The target is a DUF930 domain-containing protein from Mesorhizobium.

Target sequence: MIRPTEMLSAKTLADPRSRQARADLATLASDERMVQLCNLEAMDQIRKWRADFQPERVVPYAMVEETISATSITANGAAFRSRRNWYALKFTCELARDGESVTGFAFLVGDPVSREKWDELGLPAVH

Starting minibinder sequence: ESIIERFRRLAKPYLRRRVRAIINDDSFPSDAARRRRIRRAYRNYRYAAFIFFLLYYLKDYSEDEVLSLFFDR

Predicted complex (target, then binder):
């Protein structure tokens, strides 16, 4: 797995254009907020890792249900959308105790998810 | 109106159509399989709003483009 040393999602959320997103994020239940922050971190990290990827969505439960603890999410069967394809993804995401920021992240990008499986997994084809 | 409320309003017709299609689909091997598919549809709806905001406001996606990442049209 790749283990970046710099977390990126806090910078994305600090953008002045993200003011409404920060406000809405604060209204979510703790588990929902954790999932959204980890999904954002995954997309930012994958894009930085390879510019060929333009991540647009992460589904942490696409193939295997994720595990959520008080301060972490482990997704061993996630998928992400990029450039009209879905790709397998594994990640581990650690959050601050207050649930407001990502403090650690590791990921592995896998093979494209075969198109025959997209409907079964609930992964939209059109875009 | 918040971004979450806006997304939920725009997405609700698509969620209703998807759930109706699952209810009426005779091809499921069991009621348990059908219920799992319905739960996934609601989970997709619940988790979509924050990413809708980011793509719409930060990446210049249209509302329709973002909705297509969550619902087939």
């Amino acid at each position: 797995m790749i283990r970046p040393t710099e977390m990126l999602s806090a910078k994305t959320l600090a953008d002045p254009r993200s003011r409404q997103a920060r406000a809405d994020l604060a209204t979510l239940a703790s588990d929902e907020r954790m999932v959204q922050l980890c999904n954002l971190e995954a997309m930012d990290q994958i894009r930085k890792w390879r510019a060929d990827f333009q991540p647009e969505r992460v589904v942490p439960y696409a193939m295997v249900e994720e595990t959520i603890s008080a301060t972490s999410i482990t997704a061993n069967g996630a998928a992400f959308r990029s450039r009209r394809n879905w790709y397998a993804l594994k990640f581990t995401c650690e959050l601050a105790r207050d649930g407001e920021s990502v403090t650690g992240f590791a990921f592995l990008v896998g093979d494209p998810v075969s198109r025959e499986k997209w409907d079964e997994l609930g992964l939209p084809a059109v875009h | 109106e918040s971004i979450i409320e806006r997304f939920r309003r725009l997405a609700k017709p698509y969620l209703r159509r998807r759930v109706r299609a699952i209810i009426n689909d005779d091809s499921f091997p069991s009621d348990a399989a059908r219920r799992r598919r319905i739960r996934r549809a609601y989970r997709n709806y619940r988790y979509a709003a924050f990413i809708f905001f980011l793509l719409y406001y930060l990446k210049d996606y249209s509302e329709d483009e973002v909705l297509s990442l969550f619902f087939d049209r």

All structures and binding outcomes here are computed predictions, not experimental measurements.

## Step 1

Q: Does a binder with arginine in place of Lys12, phenylalanine in place of Tyr47 and leucine in place of Phe53 hold the target more strongly?

A: No, predicted binding gets weaker, and the starting design stays. Without its hydroxyl, ring 47 still meets target Glu32 and Val35 but loses target Tyr61. Leu53 trades target Ser18 for Asp24, while position 12 makes no lasting contact either way.

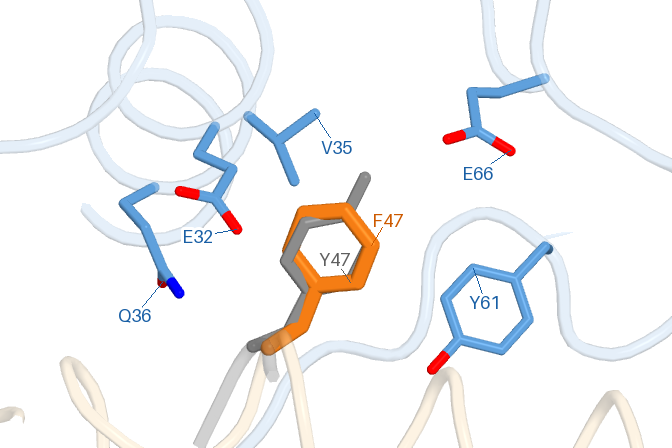
Phenylalanine in place of binder Tyr47, with the old side chain gray, the new one orange and target residues, including Glu32, Val35 and Tyr61, blue. These views use one predicted model apiece and draw its polar contacts as dashes; the discussion ignores those that don't recur across predictions.

## Step 2

Q: Should leucine in place of Arg46, glutamate in place of Ile51 and valine in place of Leu69 be avoided in the binder?

A: No, they boost predicted binding, and all three carry forward into the best design so far. Glu51 keeps isoleucine's contact with target Met43, adding a salt bridge to target Arg57 and a hydrogen bond to the target's Val58 backbone. That may outweigh losing the bridge from Arg46 to target Glu32. The shorter Val69 still rests against target Glu56 and Arg81 but gives up His127 and a backbone hydrogen bond with Arg57.

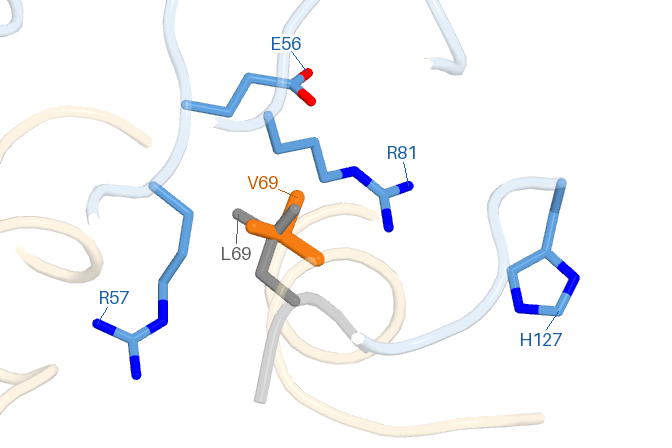
Valine in place of binder Leu69, with target Glu56, Arg57, Arg81 and His127.

## Step 3

Q: At your best estimate, does giving the binder leucine in place of Phe50, threonine in place of Tyr61 and asparagine in place of Arg73 strengthen, weaken or preserve binding?

A: It weakens binding greatly, by this prediction, so the set is dropped. The binder cannot be placed reliably, leaving its new contacts unknown. Beforehand, Phe50 lies against target Ala21, Asp24, Leu25 and Gln36, and binder Tyr61 hydrogen-bonds to target Glu56, so either ring may be missed. Arg73 only grazes the target.

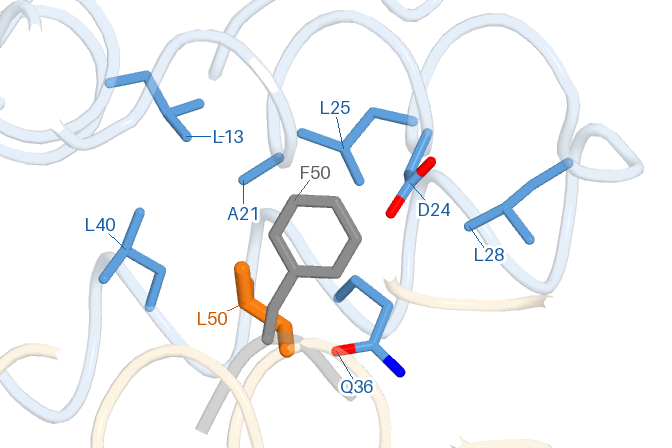
Leucine in place of binder Phe50, with target Ala21, Leu25 and Gln36.

## Step 4

Q: How is the bound state affected when the binder has asparagine in place of Arg40, glutamine in place of Leu58 and tyrosine in place of Lys59?

A: The modelled bound state is greatly stabilised, and all three replacements join the best design so far. Where Leu58 leans on target Arg17, Gln58 hydrogen-bonds to target Asp15 and Ser18 and makes a backbone hydrogen bond with Arg17. Tyr59 removes a positive charge beside target Arg47, lies against that arginine and hydrogen-bonds to target Asp44. Both plausibly suit these polar surroundings better. Asn40 still touches target Tyr61 but loses arginine's hydrogen bonds to the target backbone.

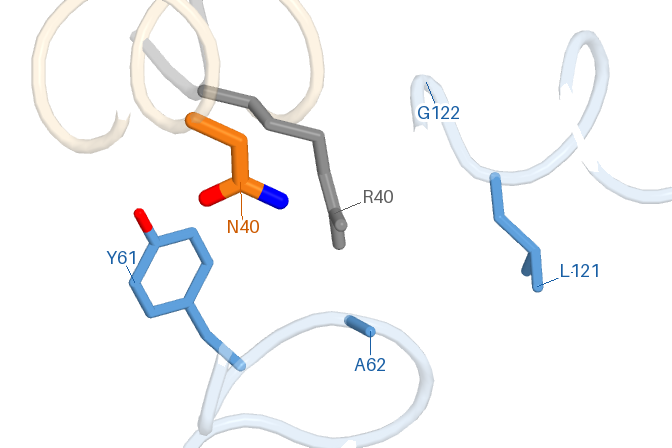
Asparagine in place of binder Arg40, with target Tyr61, Ala62 and Leu121.

## Step 5

Q: Can leucine in place of Phe53, glutamate in place of Asp64 and glycine in place of Asp72 be regarded as beneficial for the binder?

A: No, they are predicted to be very detrimental and are not kept. Leu53 retains target Gln20 and Ala21 but loses Asp24, and binder Gln58 loses its hydrogen bonds with target Asp15 and Arg17. Positions 64 and 72 hardly meet the target before or after, so their contacts explain little.

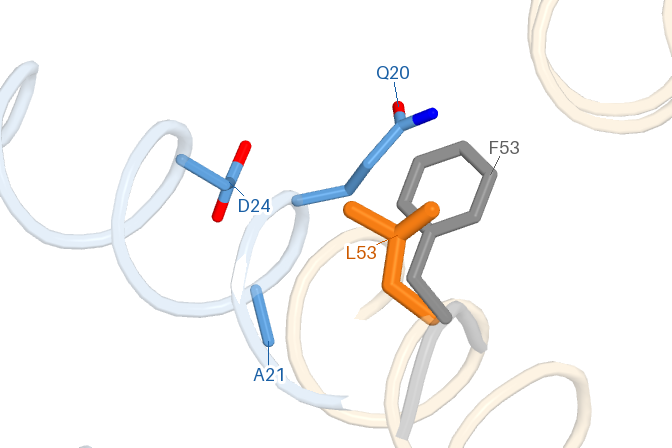
Leucine in place of binder Phe53, with target Gln20, Ala21 and Asp24.

## Step 6

Q: Do leucine in place of Phe50, alanine in place of Leu55 and methionine in place of Tyr59 strengthen the binder's hold?

A: No, computed binding gets much weaker, and the best design so far stands. Leu50 misses target Leu13 and Leu40, which the larger ring reaches. Met59 touches target Gln54 instead of Arg47 and has no hydroxyl to offer target Asp44. Ala55 keeps the contact with target Glu56.

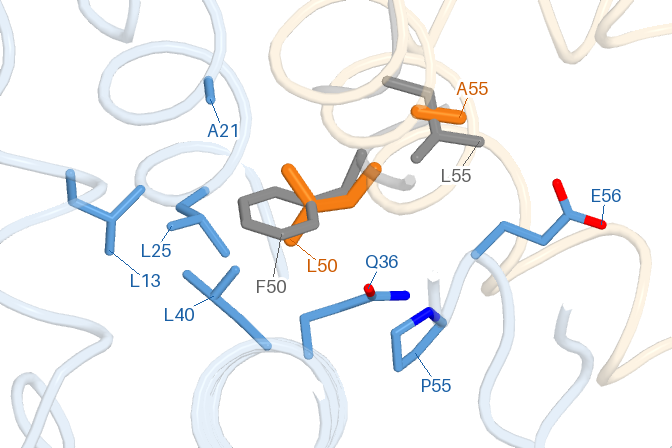
Leucine in place of binder Phe50 and alanine in place of binder Leu55, with target Leu13, Leu25, Leu40 and Glu56.

## Step 7

Q: Should the binder avoid aspartate in place of Tyr47, asparagine in place of Gln58 and leucine in place of Val69?

A: Yes, predicted binding drops sharply, so none is kept. Asp47 makes a backbone hydrogen bond with target Gln36 but loses the ring's packing, and its charge may clash with target Glu32. Asn58, one carbon shorter than glutamine, no longer hydrogen-bonds to target Asp15, Arg17 or Ser18. Leu69 exchanges target Arg57 and Arg81 for His127.

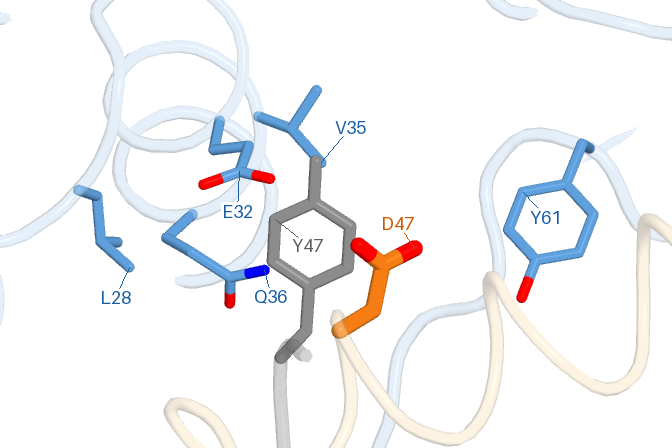
Aspartate in place of binder Tyr47, with target Glu32, Val35, Gln36 and Tyr61.

## Step 8

Q: Would you estimate that a binder with glutamate in place of Tyr47, isoleucine in place of Glu51 and leucine in place of Val69 binds more strongly, more weakly or equally well?

A: Far more weakly, by this prediction, and it is set aside. Glu47 loses the ring's packing against target Glu32, Val35, Gln36 and Tyr61. The other two replacements restore starting residues: Ile51 touches target Met43 but cannot pair with the charge of target Arg57, while Leu69 gains target His127 and loses Arg81.

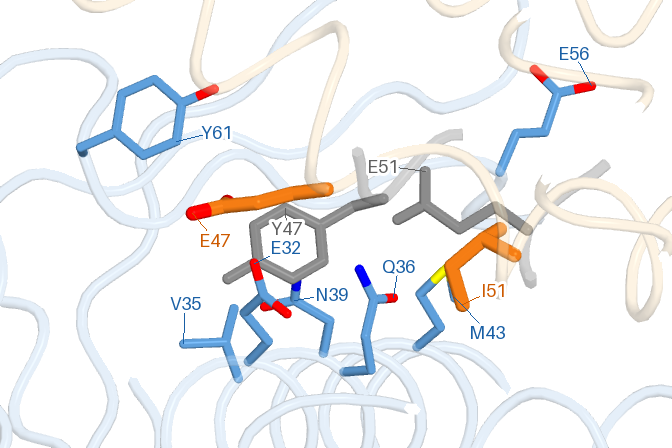
Glutamate in place of binder Tyr47 and isoleucine in place of binder Glu51, with target Glu32, Gln36, Met43 and Tyr61.

## Step 9

Q: How would you characterise the impact of asparagine in place of Tyr47, tyrosine in place of Glu51 and glutamate in place of Tyr57 on the binder's bound state?

A: It is strongly destabilised in the prediction, so nothing carries forward. Asn47 engages only target Gln36. Tyr51 settles against target Gln36, Asn39 and Met43 but forfeits the salt bridge to target Arg57. Binder Glu57 exchanges packing against target Gln20 for a backbone hydrogen bond with target Arg17.

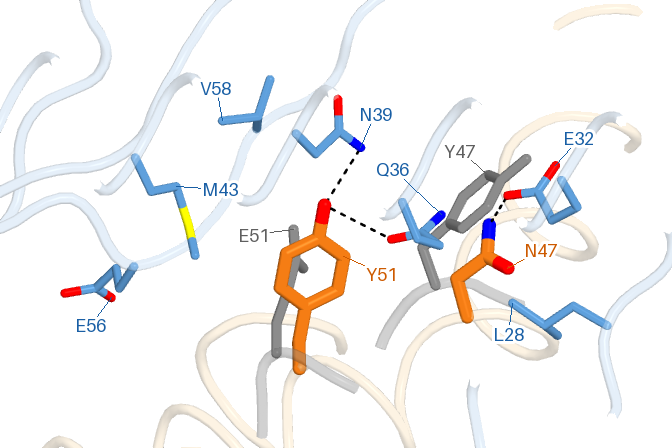
Tyrosine in place of binder Glu51 and asparagine in place of binder Tyr47, with target Gln36, Asn39 and Met43.

## Step 10

Q: Can aspartate in place of Arg8, asparagine in place of Arg43 and aspartate in place of Tyr59 help the binder engage the target?

A: No, the set is predicted to be highly detrimental and is discarded. No dependable bound arrangement emerges, so only the old contacts offer clues. Arg43 forms salt bridges with target Glu65 and Glu66, which neutral asparagine cannot do, and Asp59 might repel target Asp44, the partner of Tyr59. Arg8 merely brushes target Asp24.

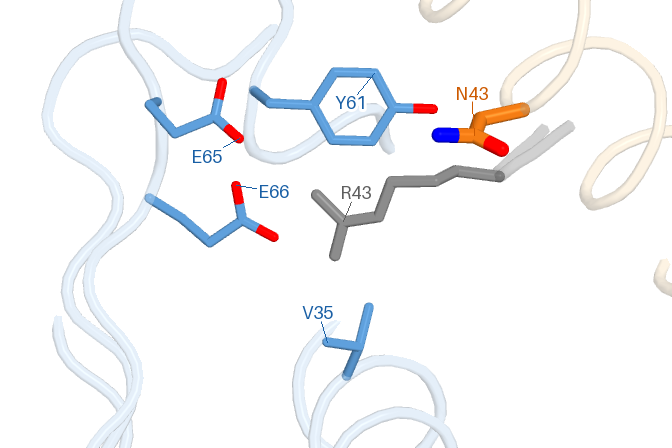
Asparagine in place of binder Arg43, with target Tyr61, Glu65 and Glu66.

## Step 11

Q: Does the binder hold on more tightly with arginine in place of Asn40, isoleucine in place of Glu51 and leucine in place of Val69?

A: No, predicted binding gets far weaker, and these returns to starting residues are not adopted. The binder's position is too uncertain to read new contacts. Removing the salt bridge from Glu51 to target Arg57 is a plausible cost, but it cannot be separated from changing Asn40, beside target Tyr61, or Val69, beside target Arg81.

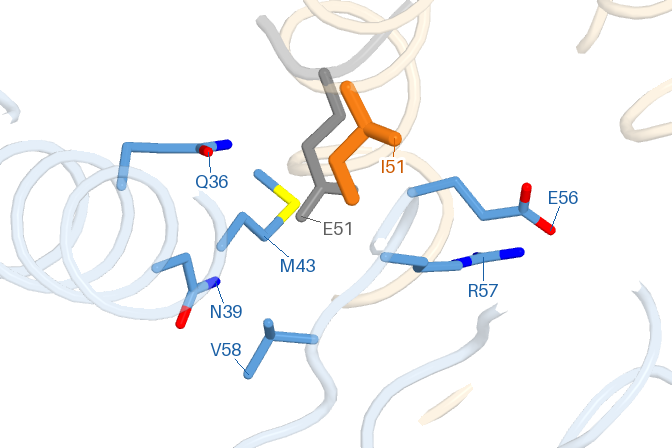
Isoleucine in place of binder Glu51, with target Met43, Arg57 and Val58.

## Step 12

Q: Should glutamate in place of Arg18, phenylalanine in place of Tyr47 and phenylalanine in place of Leu54 be avoided in the binder?

A: Yes, computed binding drops steeply, and the best design so far stays. Phe47 again loses target Tyr61, suggesting that the hydroxyl helps seat the ring, and binder Leu46 loses target Leu28 and Glu32. Phe54 keeps target Leu40 and adds Leu13 without rescuing the set. Position 18 goes from marginal contact to none that lasts.

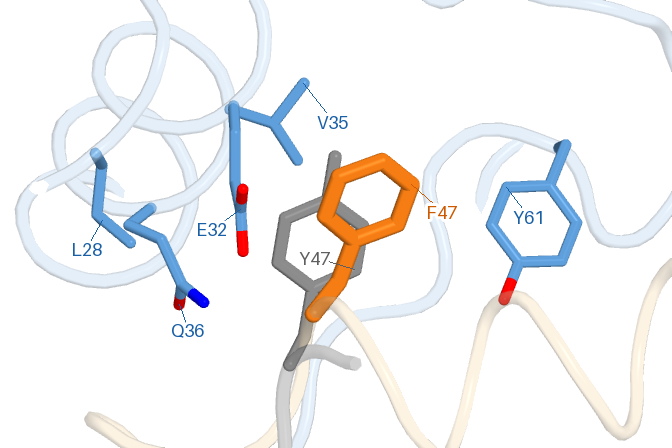
Phenylalanine in place of binder Tyr47, with target Leu28, Glu32, Val35 and Tyr61.

## Step 13

Q: By your estimate, does giving the binder tyrosine in place of each of Ile4, Asn40 and Phe53 strengthen, weaken or preserve binding?

A: It weakens predicted binding greatly, and none is retained. Tyr4 adds target Asp24, Tyr40 reaches target Val59, Trp86 and Pro124, and Tyr53 leaves target Gln20 and Asp24 for Arg17 and Ser18. The binder shifts, perhaps to accommodate the bulk, and its Leu46 loses target Leu28 and Glu32.

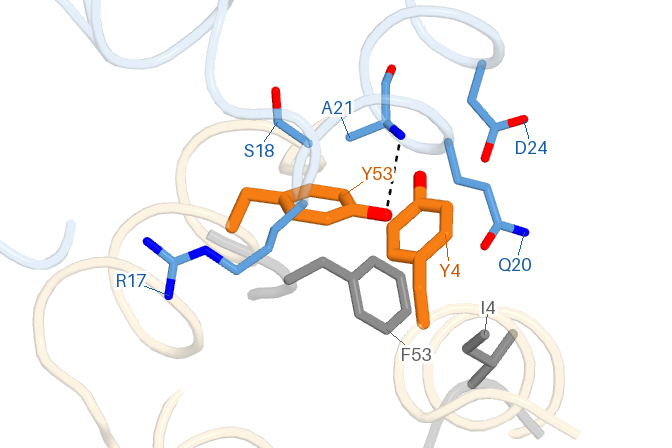
Tyrosine in place of binder Phe53 and Ile4, with target Arg17, Ser18, Gln20 and Asp24.

## Step 14

Q: What happens to the bound state when the binder has histidine in place of Arg39, glutamate in place of Leu46 and glutamine in place of Tyr59?

A: The modelled bound state is greatly destabilised, so the set is dropped. His39 loses the salt bridge to target Glu65. Glu46 gives up packing against target Leu28 and Glu32 and may repel the latter. Gln59 loses the hydrogen bond to target Asp44 and scarcely reaches target Arg47.

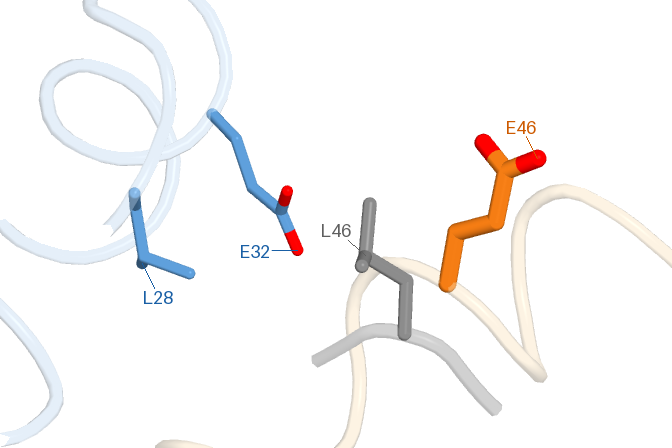
Glutamate in place of binder Leu46, with target Leu28 and Glu32.

## Step 15

Q: Can valine in place of Arg18, leucine in place of Phe50 and tryptophan in place of Asp72 be regarded as beneficial for the binder?

A: No, they are very detrimental to predicted binding and are left behind. Leu50 again covers less than the ring, this time missing target Leu13 and Ala21. Trp72 gains packing against target Pro124 and Ala125, apparently too little to compensate. Val18 has no stable contact, where arginine had only faint ones.

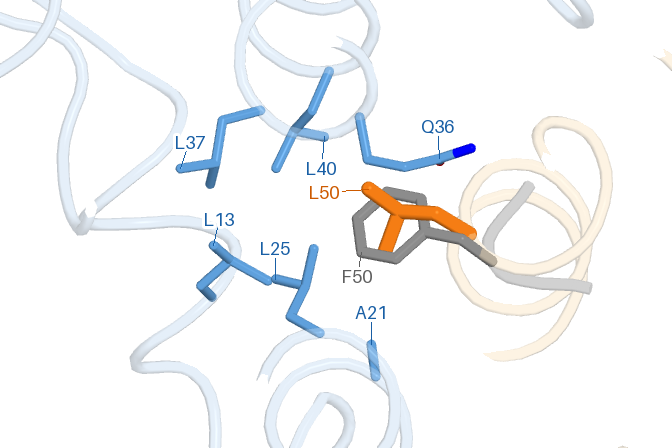
Leucine in place of binder Phe50, with target Leu13, Ala21, Leu25 and Leu40.

## Step 16

Q: Do glutamate in place of Arg39, tryptophan in place of Asn40 and methionine in place of Tyr47 strengthen the binder's hold?

A: No, predicted binding gets much weaker, and the best design so far is unchanged. Reversing the charge at position 39 removes the salt bridge to target Glu65. Flexible Met47 keeps target Gln36 and Tyr61 but loses Glu32 and Val35. Trp40, despite its size, touches only target Tyr61, as asparagine does.

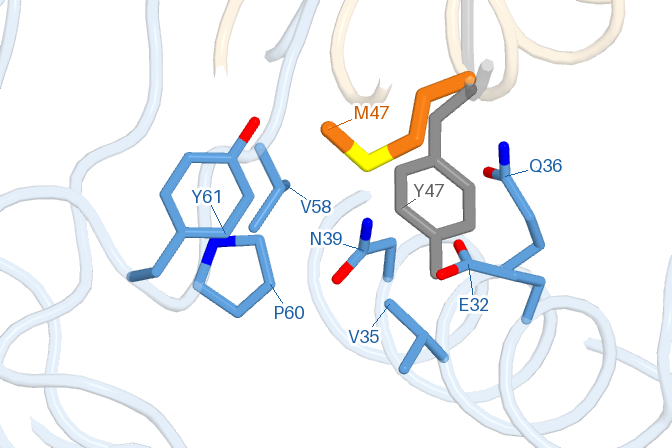
Methionine in place of binder Tyr47, with target Glu32, Val35, Gln36 and Tyr61.

## Step 17

Q: Should the binder avoid histidine in place of Asn40, tryptophan in place of Glu51 and asparagine in place of Asp72?

A: Yes, predicted binding drops greatly, and the set is rejected. There is no trustworthy model of this complex. Bulky, neutral Trp51 cannot reproduce the salt bridge to target Arg57, which may contribute. Before replacement, Asn40 touches target Tyr61, and Asp72 only skims target Ala125.

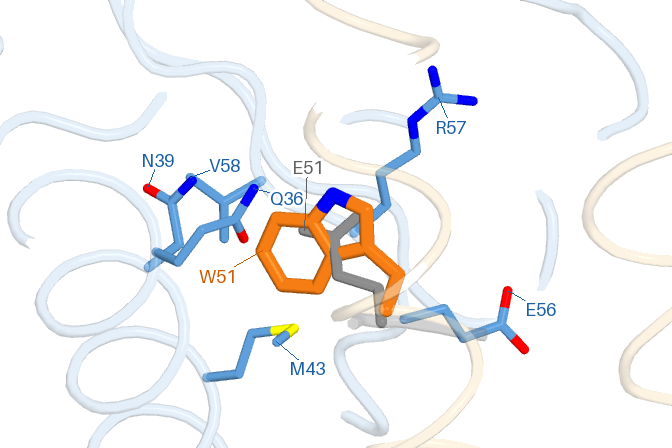
Tryptophan in place of binder Glu51, with target Met43, Arg57 and Val58.

## What the predictions favor

The best design overall comes from step 4 and is predicted to bind far better than the start, with a confidently modelled interface. It carries Leu46, Glu51 and Val69 from step 2, together with Asn40, Gln58 and Tyr59.

Final sequence: ESIIERFRRLAKPYLRRRVRAIINDDSFPSDAARRRRIRNAYRNYLYAAFEFFLLYYQYDYSEDEVLSVFFDR

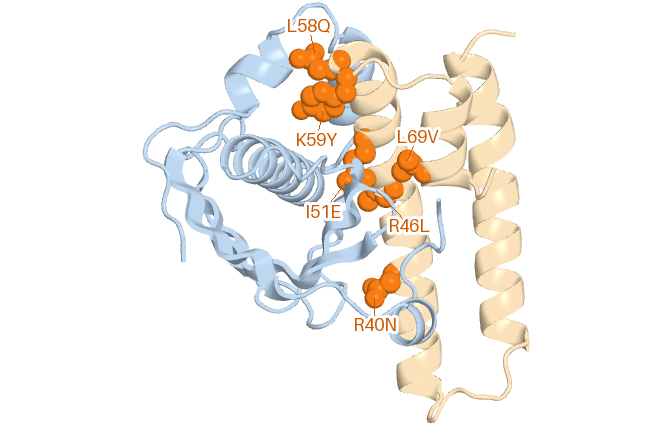
The whole final complex, with the target pale blue, the binder pale orange and side chains that differ from the start as orange spheres.

The binder's second helix carries most of the interface. Because replacements always come in groups, the preference at any single position is an inference.

At the centre, the predictions favor aromatic side chains: Tyr47 across target Glu32, Val35, Gln36 and Tyr61, Phe50 among target Leu13, Leu25 and Leu40, and Phe53 against target Gln20, Ala21 and Asp24. Binder Leu46, Leu54 and Val69 add aliphatic packing.

Around these, they favor matched polar partners: positive Arg39 and Arg43 at the target's acidic Glu65 and Glu66 patch, negative Glu51 for target Arg57, the long amide of Gln58 for target Asp15 and Ser18, and Tyr59 for target Asp44 and Arg47.

They disfavor sets that replace binder Tyr47, even with phenylalanine, shrink Phe50 or Phe53 to leucine, shorten Gln58, replace Tyr59, or remove the matching charges at positions 39, 43 and 51. Added bulk that gains new contacts while established ones are lost brings no predicted benefit here.